# Changes to a minibinder against an HTH cro/C1-type domain-containing protein

The target is an HTH cro/C1-type domain-containing protein from Ligilactobacillus.

Target sequence: MKEKKLEHLAEEIVKYQEKYHLTDAELALTSHFSVERIHAIKAGQVEVRPEEYGELQELLADEEPVTSDDKQ

Starting binder: PPRLYPRREILRSPAEHLLREAGPGPDEETRRILREAFELADEVDDDDPEQGERFIRRMIELVREFNARMAAAQ

In silico complex, binder last:
């Protein structure tokens, strides 16, 4: 099933937050997710849609938060 | 630009989160931050993605200001 992917995703989200010193509210804003959705994904209690997974993978591959997009 | 969630939802959930973190009886400056946060969510136009991105960046500033005030109040 997809449980290992969700567990890995949650860990990567936490690492990203620690790297850039982001609270859950800031992460939700930069990822364009709700705070509640971010919490559920990090807790591993929901299935992540393919579109959501893709958006989060793009965020996690970026070295800076989405707020930097205007500066490229 | 995101197409998964309405920007109203993206903005409102952090504002509600801050309200819960502030607890009862926030001081005047904290109330100002919360008021502006909810105004951004109420005023965002989902058909204007440039405005939406500006509002998201402003909300991030408000969250950071809020967090700094909460830390200083300790």

Every structure and binding outcome here is a prediction, with no experimental measurement behind it.

## Variant 1: R20Q

Binder R20, in helix 1, has no lasting target contact. Compared with the starting design, which is the first reference, R20Q is predicted to preserve affinity. Q20 is equally unengaged, which probably explains the tolerance, although binder E9 now meets target S34. The reference stays.

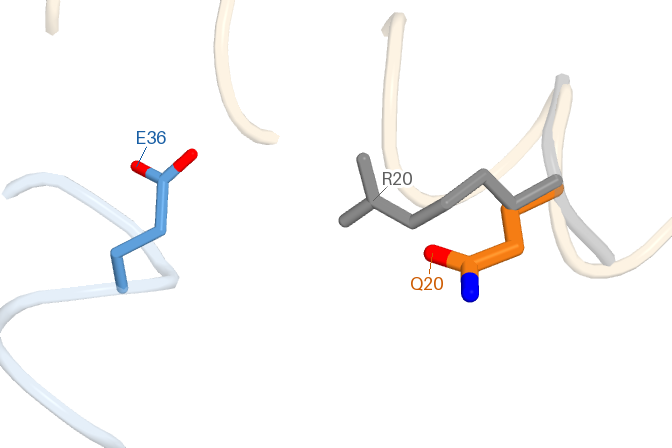
R20Q near target E36, with the old side chain gray, the new one orange and the target residue blue. Here and below, any dashes link polar atoms that lie close in one sampled model; a bond that most other predictions lack is treated as absent in the text.

## Variant 2: P2K

Binder P2, in the N-terminal loop, makes no consistent contact with the target. Computed for P2K: essentially unaltered binding. The lysine only grazes target E55, apparently too little for their opposite charges to matter. The change is not kept.

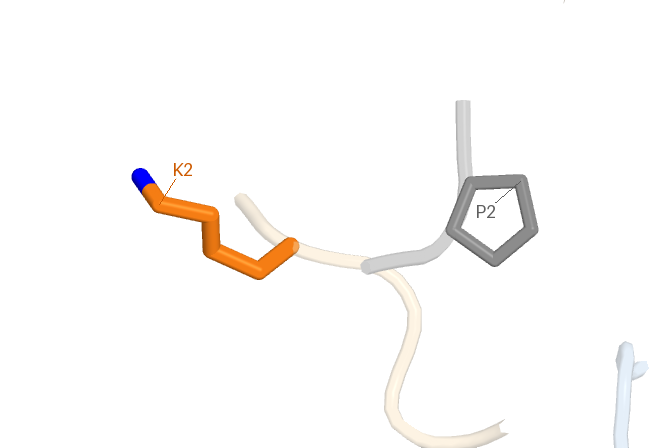
P2K, with the old binder laid onto the new pose and no target residue close enough to draw.

## Variant 3: S13R

Today's change is S13R, in helix 1, where the serine rests against target S34 and V35 and hydrogen-bonds to the V35 backbone. Predicted call: greatly reduces binding. No reliable pose emerges. A small hydroxyl-bearing side chain likely suits this close approach, leaving no room for arginine. S13 stays.

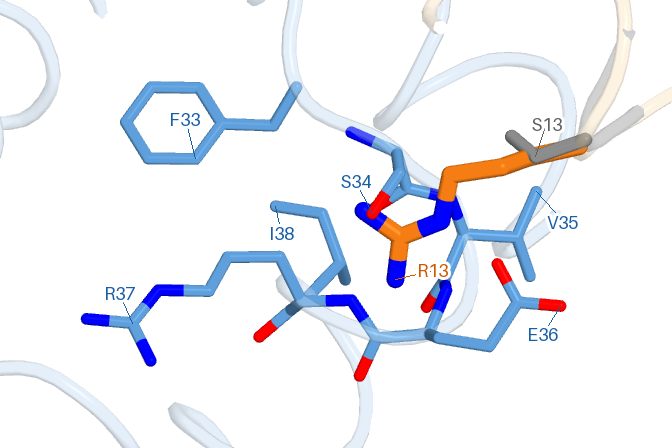
S13R laid onto the earlier pose, with target F33, S34, V35, E36, R37 and I38.

## Variant 4: P1S/E9M

Binder loop residue P1 has no stable target contact, and E9 in helix 1 just brushes target S34. Compared with the reference, P1S/E9M is predicted to enhance affinity. Neither new residue settles against the target, while binder S13 loses its packing against target V35 and binder I56 leaves target H32. The contacts do not explain the gain, and neither change can be credited alone. This becomes the reference.

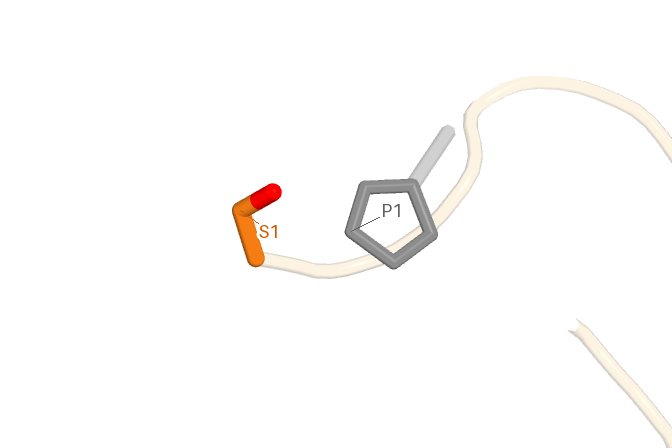
P1S, with the old binder laid onto the new pose and no target residue within drawing range.

## Variant 5: P14I

Binder P14, in helix 1, lies against target L29 and V35. Computed for P14I: weaker binding. Isoleucine keeps L29 but trades V35 for target A25, and binder I10 gains target F33. Its bulk may shift the helix on this hydrophobic patch. The reference stands.

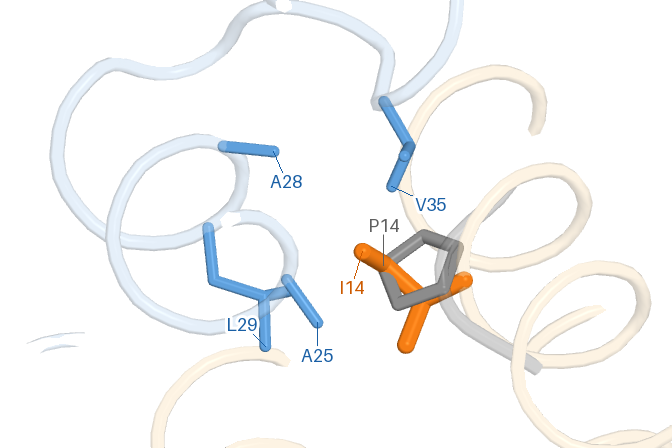
P14I with target A25, A28, L29 and V35.

## Variant 6: P14V

Next is P14V, replacing the same proline against target L29 and V35. Predicted call: enhances binding. Valine holds both partners, and binder R3 now touches and hydrogen-bonds to target H32. One carbon smaller than isoleucine, valine seems to supply hydrophobic surface without disturbing the fit. This is the new reference.

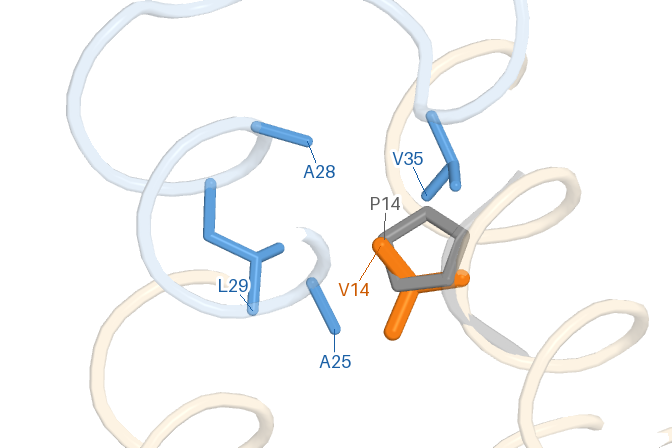
P14V with target A25, A28, L29 and V35.

## Variant 7: R57S

Binder R57, in helix 3, skims target V66, S68 and D69. Relative to the reference, R57S is predicted to preserve affinity. Serine makes only glancing contact with target T67, suggesting that the arginine's length and charge add little. The change is not carried forward.

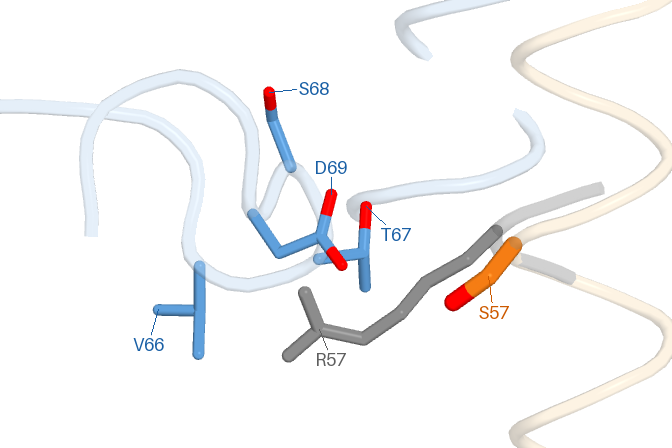
R57S with target V66, T67, S68 and D69.

## Variant 8: R3H/Y5E

In the binder's loop, R3 touches and hydrogen-bonds to target H32, while Y5 leans on target F33 and hydrogen-bonds to target E52. Computed for R3H/Y5E: weaker binding. H3 moves to target E51 and E52, which binder L4 loses, and E5 forms a backbone-to-backbone hydrogen bond with H32. Losing the aromatic ring may let the loop slip, though this pair cannot isolate the cause. Neither change is kept.

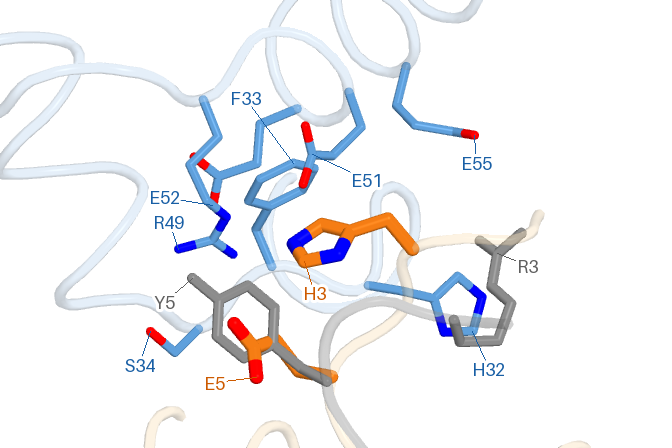
R3H/Y5E with target H32, F33, S34, R49, E51, E52 and E55.

## Variant 9: R7Y

Today it is R7Y, at a helix 1 position without a persistent target contact. Predicted call: enhances binding. Tyrosine only brushes target H32, but binder E53 gains a hydrogen bond to that histidine as binder R3 lets go. The benefit may therefore be indirect, through rearrangement around H32. The variant becomes the reference.

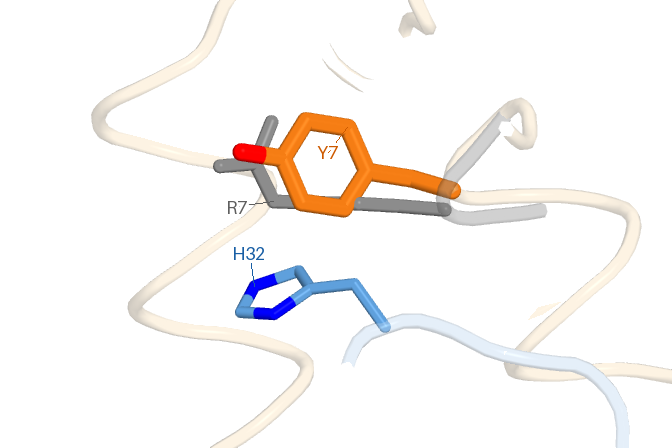
R7Y with target H32.

## Variant 10: R64N

Binder R64, in helix 3, forms a salt bridge with target E26 and both touches and hydrogen-bonds to target T67. Against the reference, R64N is predicted to reduce affinity sharply. The binder cannot be placed with confidence. Short, neutral asparagine cannot form the salt bridge and probably fails to span these partners. R64 stays.

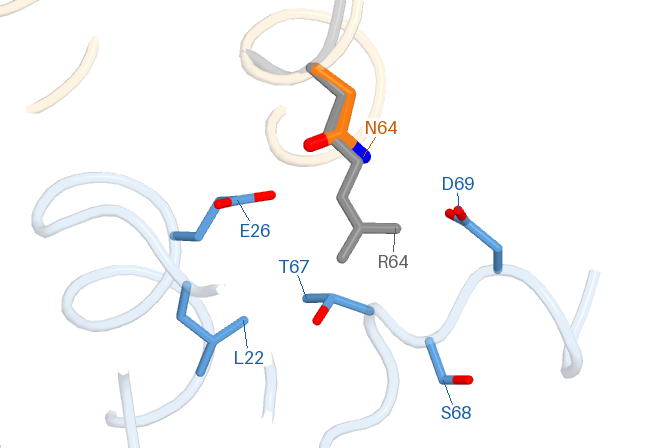
R64N laid onto the earlier pose, with target L22, E26, T67, S68 and D69.

## Variant 11: R3H

In the current reference, binder loop residue R3 no longer holds the target. Computed for R3H: about the same binding. Histidine settles against target H32, but the added contact appears to bring no net benefit. The reference is unchanged.

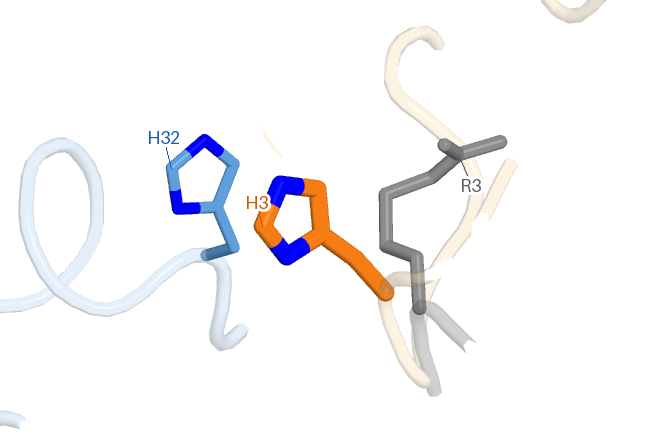
R3H with target H32.

## Variant 12: Y5F/I60V

The pair under study is Y5F/I60V. Binder Y5 engages target F33 and E52, and I60 in helix 3 sits against target L29 and T67. Predicted call: does little to binding. F5 loses the E52 hydrogen bond but contacts target F33, S34 and R37, while V60 retains both partners. The ring seems more important than its hydroxyl, although the changes could offset each other. Neither is adopted.

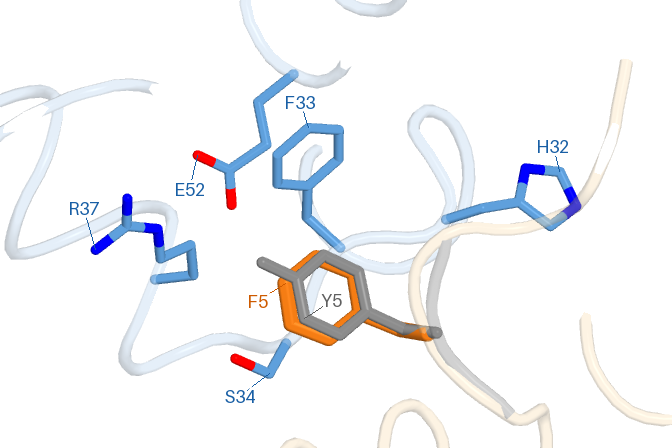
Y5F with target H32, F33, S34, R37 and E52.

## Variant 13: Y5H/V63I

Binder Y5 spans target F33 and E52, and V63 in helix 3 rests on target A25 and E26. Compared with the reference, Y5H/V63I is predicted to reduce affinity greatly. H5 keeps F33 without the E52 hydrogen bond, and I63 keeps both partners. Elsewhere, binder Y7 and I56 gain packing against target H32, and binder I60 against target E26, while binder I10 and S13 lose theirs against target F33 and V35, respectively. The smaller, more polar ring, the extra bulk at 63, or both may skew the interface. The reference stands.

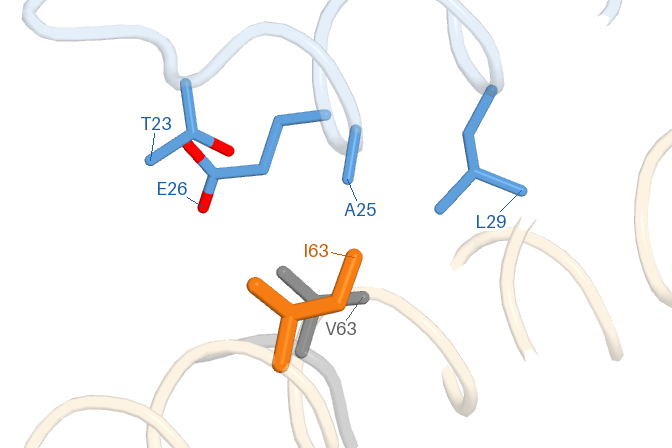
V63I with target T23, A25, E26 and L29.

## Variant 14: Y5E

Binder Y5, the loop's partner for target F33 and E52, now changes alone. Computed for Y5E: much weaker binding. Glutamate merely skims target H32, F33 and S34; binder L4 loses target E51, and binder I10 loses F33. Replacing a ring with negative charge near target glutamates likely unseats the loop. This change could account for the milder loss with R3H/Y5E, though that had a different reference. Y5 stays.

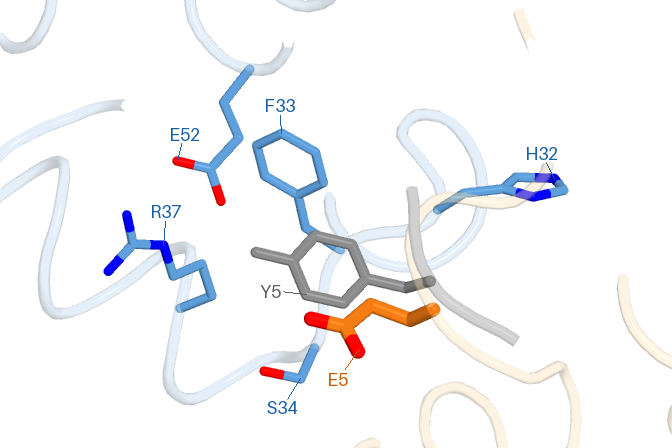
Y5E with target H32, F33, S34, R37 and E52.

## Variant 15: E53K

Today's change is E53K, in helix 3, where the glutamate lies against target H32 and hydrogen-bonds to it. Predicted call: reduces binding. Lysine finds no steady partner, binder Y7 closes on H32, and binder I10 loses target F33. The histidine probably prefers a hydrogen-bond acceptor here, which charged lysine cannot provide. E53 is retained.

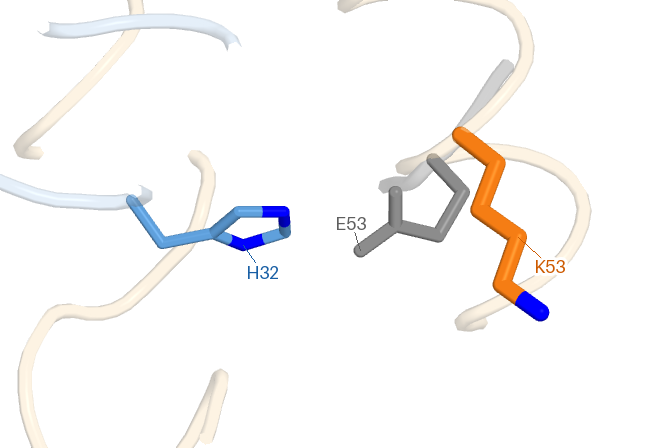
E53K with target H32.

## Variant 16: S1Q/R57W

In this reference, the binder's N-terminal S1 hydrogen-bonds to target E55, and R57 in helix 3 grazes target V66. By comparison, S1Q/R57W is predicted to reduce affinity. Q1 disengages, while W57 meets target K71. The lost hydrogen bond or the bulky indole could be responsible, and the pair does not separate them. Both changes are dropped.

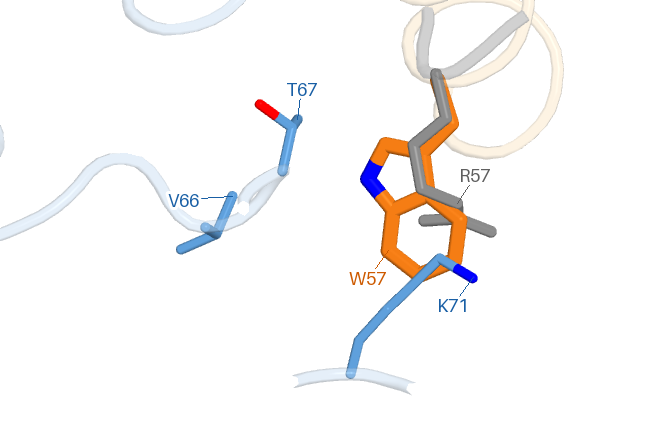
R57W with target V66, T67 and K71.

## Variant 17: R64F

Binder R64 links helix 3 to target E26 and T67. Computed for R64F: weaker binding. Phenylalanine loses these interactions and only brushes target S68. The penalty is smaller than with asparagine, but both results suggest a need for arginine's charge and reach. The reference holds.

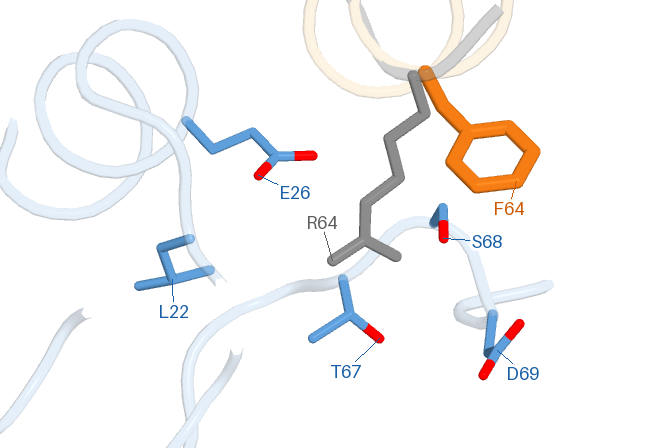
R64F with target L22, E26, T67, S68 and D69.

## Variant 18: P2R

Next is P2R, at a binder loop proline that now lightly touches target E55. Predicted call: leaves binding about the same. Arginine's contact with E55 is just as marginal, so, as with lysine, the positive charge seems poorly placed to help. The change is not kept.

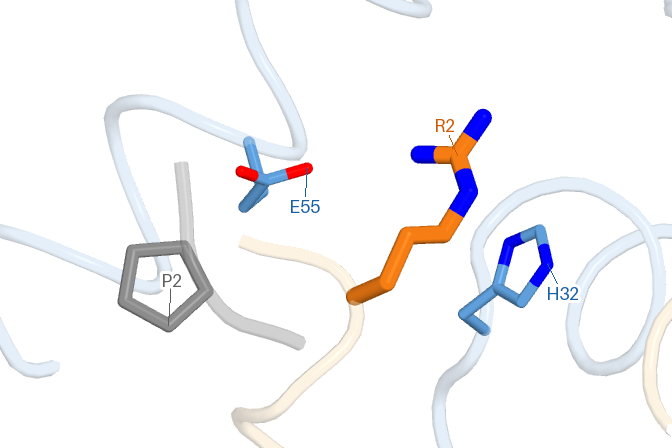
P2R, with the old binder laid onto the new pose, beside target H32 and E55.

## Final design: P1S/R7Y/E9M/P14V

The best design carries the changes from variants 4, 6 and 9. It is predicted to bind far better than the start, with a confidently modelled interface.

Final binder: SPRLYPYRMILRSVAEHLLREAGPGPDEETRRILREAFELADEVDDDDPEQGERFIRRMIELVREFNARMAAAQ

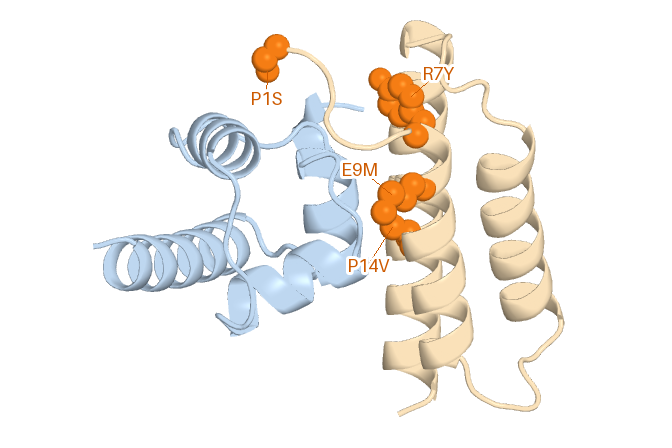
The final complex, with the target pale blue, the binder pale orange and side chains that differ from the start as orange spheres.

## What this target wants

The predictions favor a closely fitted hydrophobic surface around target L29, supplied by binder I10, V14, I56, M59 and I60, with V63 alongside on target A25 and E26. Size appears to matter near target V35: binder position 14 favors valine over proline or isoleucine, and position 13 favors serine, bonded to the target backbone, over arginine.

Around this core, they favor an aromatic ring at binder position 5 against target F33, either tyrosine or probably phenylalanine. They also favor an acceptor such as glutamate at 53 for target H32, and arginine at 64 for target E26 and T67. Binder Y7 and the S1/M9 pair improve predicted binding despite little direct contact.

The changes to avoid are excess bulk at binder positions 13 and 14, negative charge at 5, charge reversal at 53 and loss of arginine at 64. Y5H/V63I and S1Q/R57W are disfavored as pairs. The single changes tried at binder positions 2, 3, 20 and 57, all loosely engaged when tested, make little predicted difference.